How can a small protein grip a surface that is partly oily and heavily charged? This site, on a YdeI/OmpD-associated family protein from Actinomycetes, sets an arginine-rich loop beside a helix whose nonpolar side chains lie among glutamates. Covering nonpolar surface is favorable, but a polar group that loses its water needs a new partner.

Target: MTDDNLRFASADEFAAWLEANHRTAREVWVAMPKKGTAVPSVTRAEALEVALCYGWIDGKSFSRNVPDGWWAQRFSPRRPRSSWSKINCVKVEELVAAGRMRPAGLEQVELAKVNGRWAAAYAPSSTAEGPSDPPAARP

Starting binder, 75 residues: LEALYRRAEELIEEMRRAQRAGDEARLQRLYDQAMAVLLRLVRRDPENKARIVKLLNQIADAMYPGEPAGARDDR

Folding the sequences together gives this model.
Amino acid sequence: MTDDNLRFASADEFAAWLEANHRTAREVWVAMPKKGTAVPSVTRAEALEVALCYGWIDGKSFSRNVPDGWWAQRFSPRRPRSSWSKINCVKVEELVAAGRMRPAGLEQVELAKVNGRWAAAYAPSSTAEGPSDPPAARP
Amino acid sequence: LEALYRRAEELIEEMRRAQRAGDEARLQRLYDQAMAVLLRLVRRDPENKARIVKLLNQIADAMYPGEPAGARDDR
């Protein structure tokens, strides 16, 4: 696999790529259309959900080497000692309840629980969840 | 149970050798094996968190040298 951006027409296509590659690849850059470009594509929200199912997470970098009308989001395996956002903990709980989590995603939750990162999930600045833990902070 | 701890320790040492040799493909395979053993320890010896976390930190240091513990996700 080259450093080229990859394009996925749907969440199912991205999930298929992660199913085949999530243990061996170190990253993927997912090219997505900007607002106003009407092309079938996985959305950013869908891509994050699929990534969480496989224990992957989005990065801060947004694009490189993309055509006009497009942008790219980097996804990579979650690091063993990374902090978890409360927003992503909630998303993962919803994915578990929906039966969508894959073994690799569940493994990342187990690791976060044993190393205290799940319980200490950083709160956002009060935008998403209730009073127990505010939404994730900015990078 | 001690055999799993010994296996994890052996894998970590092999990871350190692969890291020093710059053998990224071998390092990745060893990392996957070490994490699988660690998860078995989590499931079979859950009371021994301090020992398991020590192994986790050693695996992480060998795989991602220089990364600070607790770096936030890119949101």

Initially, the binder's second and third helices lie against the target's P80, L111 and V114, while its tail follows the target loop from R79 to S83. All structures and outcomes here are computed rather than measured. Each trial mutates the best design so far and is compared with it.

## Trial 1

Are R43Y, Y64E, E67F and G70Y together a gain or a loss for binding?

Prediction: Seemingly a large loss. The binder gives up R43 and E67, which form salt bridges with target E110 and R79, and the Y64 ring covering target R79 and P80. Tyrosine may also restrict the backbone at G70, which hydrogen-bonds to target R81 and S83. No reliable pose emerges, leaving the cause uncertain.

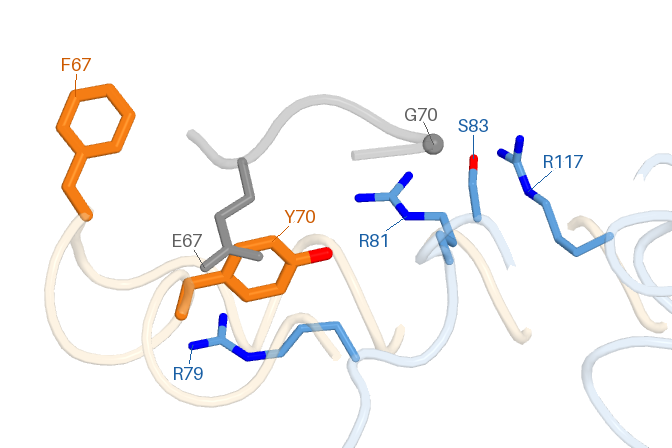
G70Y and E67F overlaid on the earlier pose near target R79, R81 and S83, with old side chains gray, new ones orange and target residues blue. Throughout, dashed lines are the polar contacts of just the one model drawn; the description keeps to bonds found in a majority of the models.

## Trial 2

Is the V53I, L56N, A71G, R72Q variant predicted to bind more strongly?

Prediction: Yes, it appears to, and all four mutations carry forward. The binder shifts, and its Q72 trades arginine's packing on target Y122 for hydrogen bonds to target S76 and the backbone of P77, R79 and S83. In helix 3, N56 adds a hydrogen bond to the target's P80 backbone, which leucine's side chain cannot make. Amides suit exposed backbone, plausibly outweighing G71's lost bond to target S83. Binder position 53 moves from target V114 to N115.

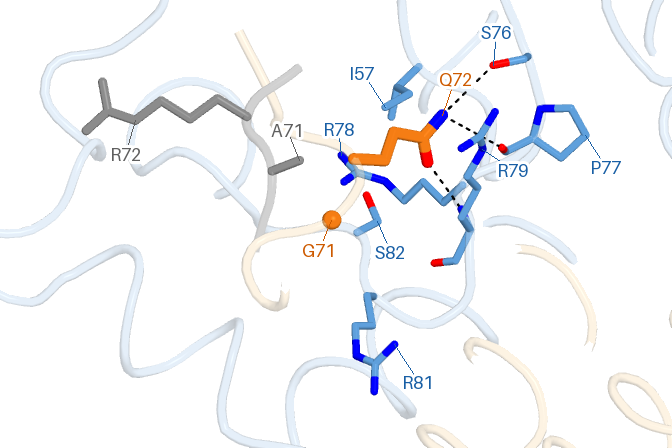
R72Q and A71G near target S76, P77 and R79, with the old binder overlaid on the new pose.

## Trial 3

What do V42I and R75L do to binding?

Prediction: They weaken it greatly. In helix 2, the larger I42 keeps target L111 but exchanges E110 for V114. In the tail, L75 escapes arginine's repulsion from target R44 and settles on target D58, G59 and K60, a polar spot for leucine. Binder Q28 and M35 lose target R26 and P80, though these changes hardly explain so large a drop.

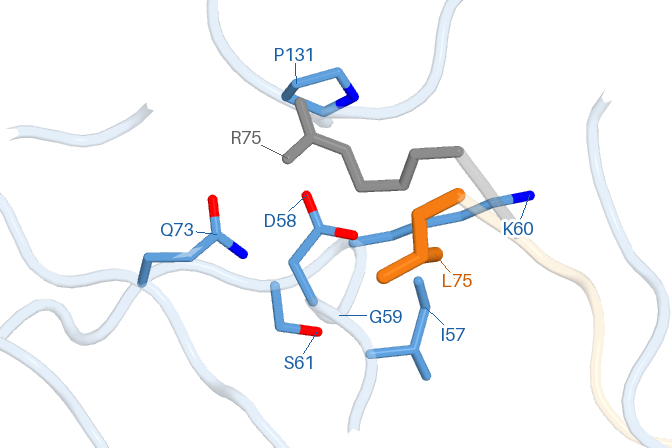
R75L beside target D58, G59 and K60.

## Trial 4

Would Y31H, D73N and D74E likely compromise the binder's hold?

Prediction: Yes, likely so. The binder's D74 has a salt bridge with target R78 and hydrogen bonds to target S85 and N88, whereas E74 finds no lasting partner. Glutamate keeps the charge but may be too long. Meanwhile, binder H31 only grazes target P80, where tyrosine packs, and N73 settles on target S83.

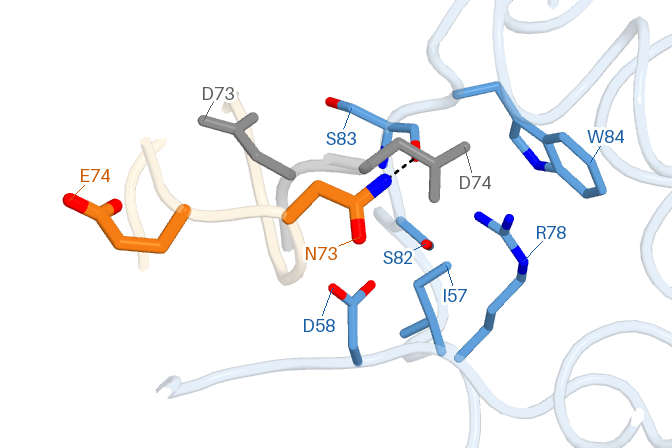
D74E and D73N near target R78, S83 and W84, with the old binder overlaid on the new pose.

## Trial 5

Is the L39F, A69P variant a tighter or a looser binder?

Prediction: Tighter, so both mutations are kept. In helix 2, F39 retains leucine's packing on target E107 and L111 and also reaches Q108. Its broad ring may better cover the nonpolar parts of these side chains. Binder P69 loses alanine's backbone hydrogen bond to target R117 but could stiffen the tail. The pose shifts, bringing binder V42 onto target V114 and loosening Q72.

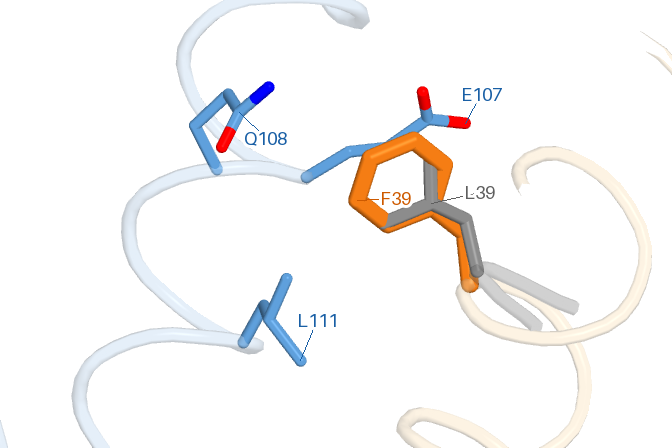
L39F against target E107, Q108 and L111.

## Trial 6

Do V42H, P69S and Q72Y add up to a gain or a loss?

Prediction: Apparently a large loss, with no trustworthy placement of the binder. Its V42 nestles among target E110, L111 and V114, where a bigger, polar histidine may fit poorly. Binder P69 and Q72 touch the target only lightly here, but their replacements could still reshape the tail.

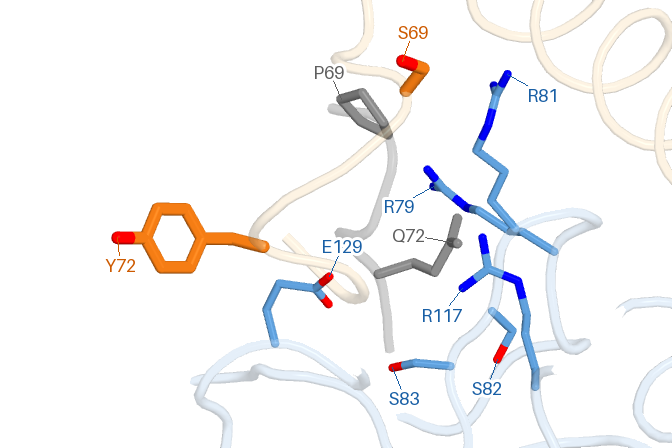
Q72Y and P69S overlaid on the earlier pose near target R79, R81 and S83.

## Trial 7

Should Y31L, F39S, D74N and R75I make binding stronger?

Prediction: No, it appears far weaker, and the pose is unresolved. The binder loses the rings resting on target P80 and L111, and serine at 39 probably leaves the latter poorly covered. The tail also loses the charges of D74, now resting on target I57, and R75, which has no stable partner.

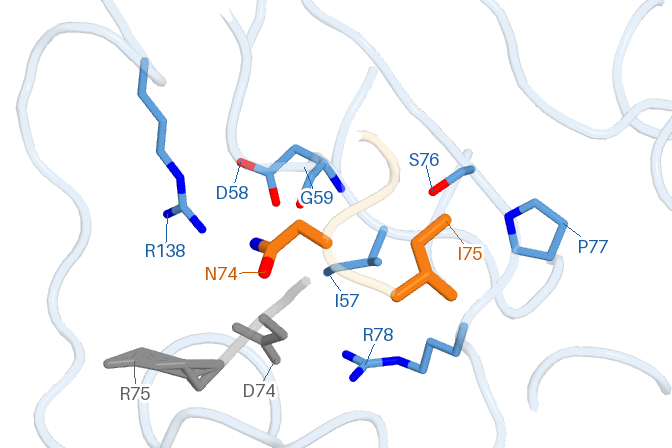
R75I and D74N overlaid on the earlier pose near target I57, D58 and R78.

## Trial 8

How do I52M, I53R, I59G and Y64R affect binding?

Prediction: They weaken it sharply, leaving no dependable pose. The binder's I52 and I53 pack on target V114 and N115, and its I59 brushes target P80. Glycine at 59 may destabilize helix 3, while arginine at 64 would bring positive charge toward target R79.

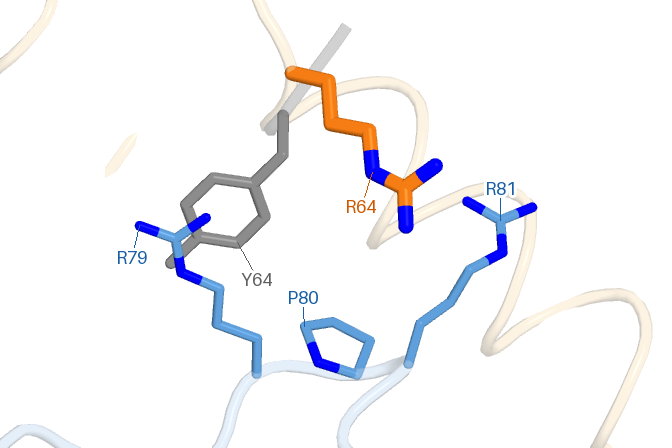
Y64R overlaid on the earlier pose beside target R79, P80 and R81.

## Trial 9

Are L1V, R40Q, I53V and N57D likely to undermine the binder's grip?

Prediction: Unlikely; it probably stays about the same, and the mutations are not kept. Binder positions 1 and 40 remain off the interface, and valine at 53 packs on target N115 as isoleucine does. Binder D57 gains a salt bridge with target R81 without a net benefit, perhaps because charges are costly to strip of water.

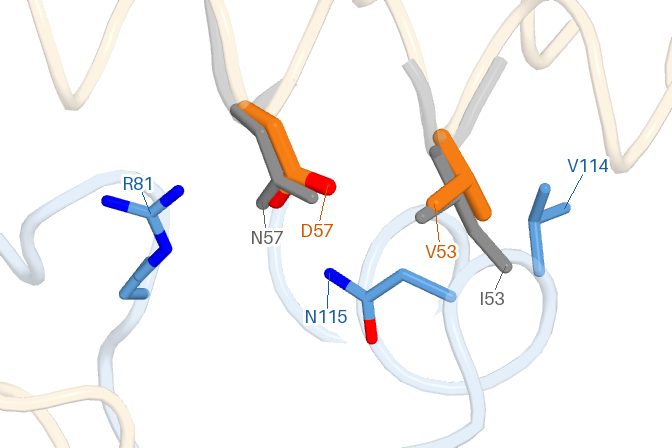
I53V and N57D near target R81, V114 and N115.

## Trial 10

Do Q28D, F39L, E67S and R75K give a tighter or a looser complex?

Prediction: Much looser, with no clear binding arrangement. Returning to leucine removes the binder's ring from the target helix, and S67 cannot replace glutamate's salt bridge with target R79. These seem likelier causes than binder position 28, which only skims target R26, or the unattached position 75.

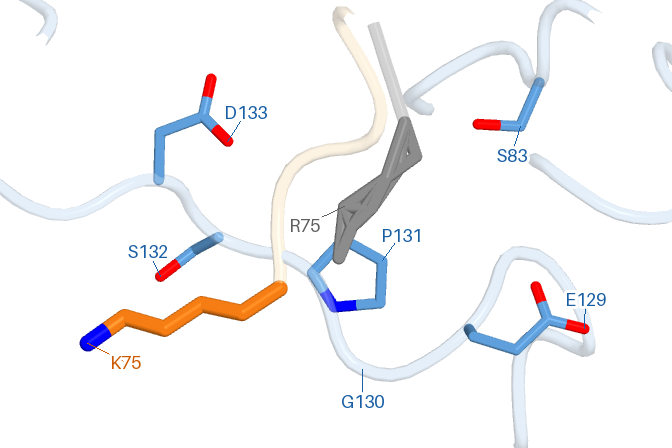
R75K overlaid on the earlier pose near target S83, E129 and D133.

## Trial 11

Would you call D32S with F39W a gain or a loss?

Prediction: Seemingly a loss. Binder position 32 grazes target R23 either way. In a shifted pose, binder W39 keeps target E107 but loses Q108 and L111, suggesting that tryptophan is too bulky to sit as phenylalanine does. New hydrogen bonds from binder Q72 do not compensate.

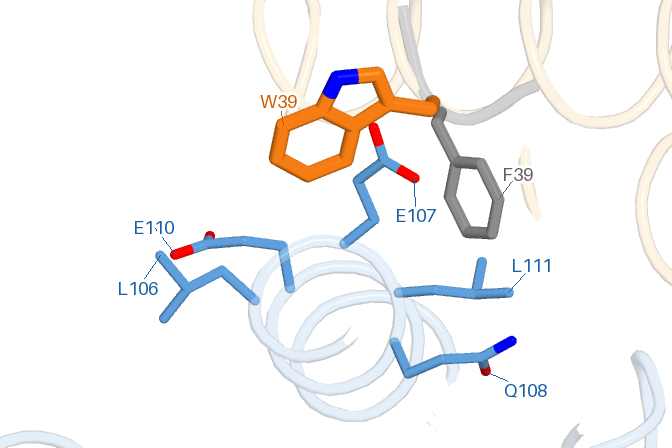
F39W beside target E107, Q108 and L111.

## Trial 12

Is the V42M, E67G variant expected to bind more strongly?

Prediction: No, it appears to bind far more weakly. Binder G67 forfeits the salt bridge with target R79. M42 retains valine's partners, but the pose moves, and binder L38, F39 and R43 lose target L111, Q108 and E107, respectively. Methionine's length may displace helix 2, although the lost charge could matter as much.

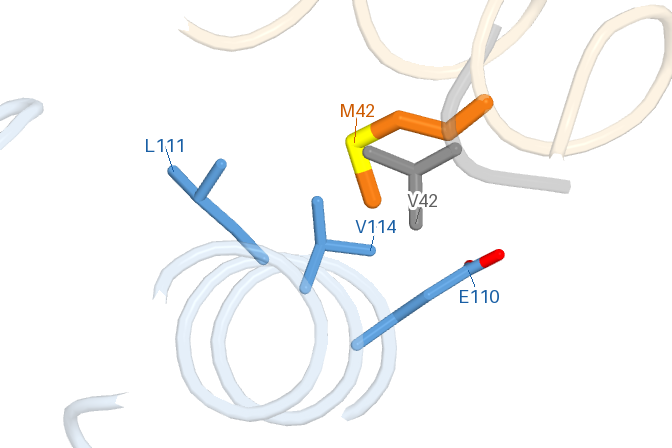
V42M among target E110, L111 and V114.

## Trial 13

What happens to binding with F39N and R75E?

Prediction: It weakens. As the pose shifts, binder N39 hydrogen-bonds to target E107 but abandons Q108 and L111. At the tail's tip, E75 gains a hydrogen bond to target S85 and packs on I87. These gains apparently do not repay the lost nonpolar cover.

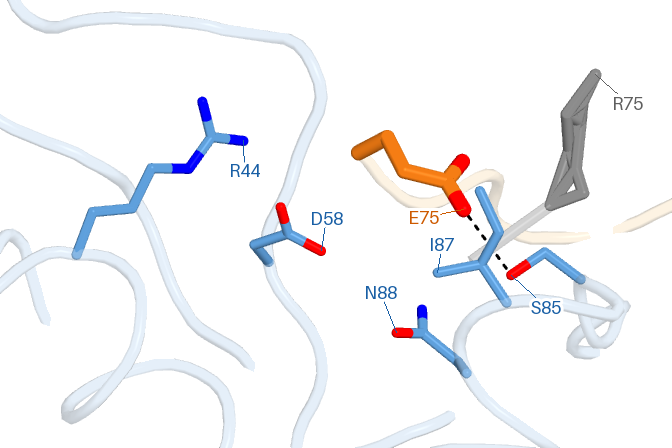
R75E near target S85 and I87, with the old binder overlaid on the new pose.

## Trial 14

Would I52V and D73G likely loosen the binder's hold?

Prediction: Unlikely; it is probably unchanged, and neither is retained. The smaller V52 in helix 3 still packs on target V114, though binder V42 loses that contact. Tail position 73 merely brushes target R74 before and S83 after, so there seems little to lose.

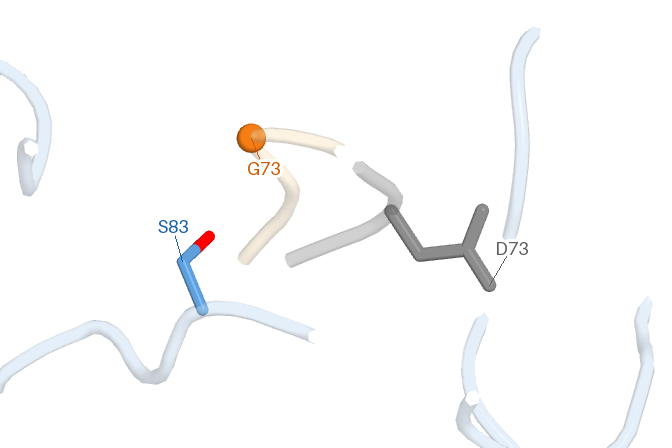
D73G near target S83, with the old binder overlaid on the new pose.

## Trial 15

Does the L38I, Y64L, G70Q variant bind more tightly or more loosely?

Prediction: Far more loosely. Binder L64 loses tyrosine's packing on target R79 and P80, surfaces that suit a flat ring. In helix 2, I38 only skims target L111, perhaps because it branches nearer the backbone than leucine. Binder Q70 gains packing on target R79, but the pose shifts and F39 loses target Q108.

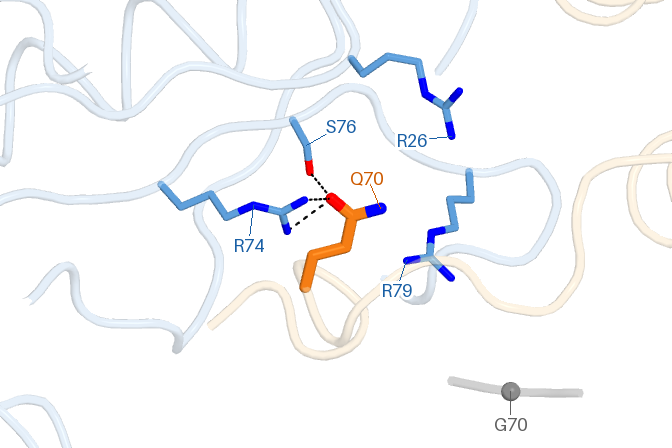
G70Q near target R79, with the old binder overlaid on the new pose.

## Trial 16

Are L1P, Y31G and D73P a gain or a loss for binding?

Prediction: Seemingly a gain, and all three are kept. Binder P1 stays off the target, G31 gives up packing on target P80, and P73 only grazes target I57 and S83, so direct contacts explain little. In the shifted pose, binder N56 trades packing on target P80 for L111 and hydrogen-bonds to N115, while R43 switches from target E107 to E110. Removing tyrosine may allow this reseating, or proline may steady the tail.

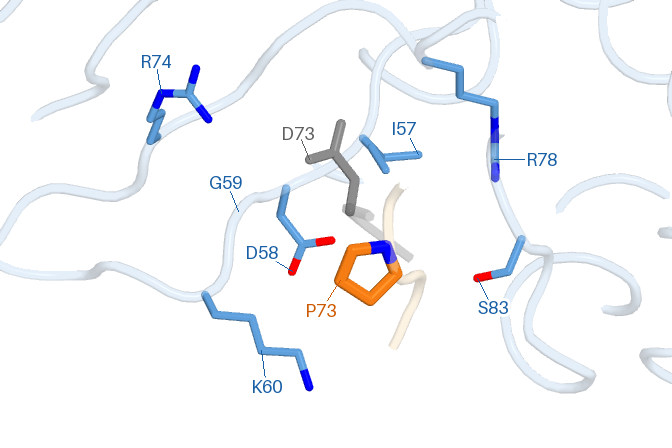
D73P near target I57 and S83.

## What the target wants

The design from trial 16 is the best overall, predicted to bind far better than the start, with a confidently modelled interface. It carries L1P, Y31G, L39F, V53I, L56N, A69P, A71G, R72Q and D73P.

Final binder: PEALYRRAEELIEEMRRAQRAGDEARLQRLGDQAMAVLFRLVRRDPENKARIIKLNNQIADAMYPGEPPGGQPDR

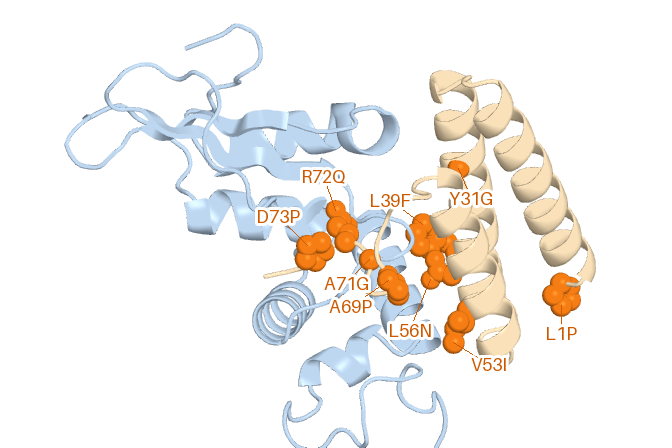
The final complex, with the target pale blue, the binder pale orange and side chains that differ from the start as orange spheres.

Because mutations come in groups, individual preferences remain inferences. Against the target's L111 and V114, the predictions favor fitted nonpolar packing from the binder: leucine at 38, phenylalanine at 39, valine at 42, and isoleucine or valine at 52. Binder R43 pairs with target E110 alongside.

At the target loop, they favor the binder's Y64 ring over P80, acidic D61 and E67 facing R81 and R79, and the short acid D74 facing R78. Binder amides N56 and Q72 supply hydrogen bonds to exposed backbone. Position 31 needs no ring, and 73 tolerates glycine or proline.

The predictions argue against tryptophan or small polar residues at binder position 39, enlarging V42, lengthening D74, and giving up the Y64 ring or the E67 charge.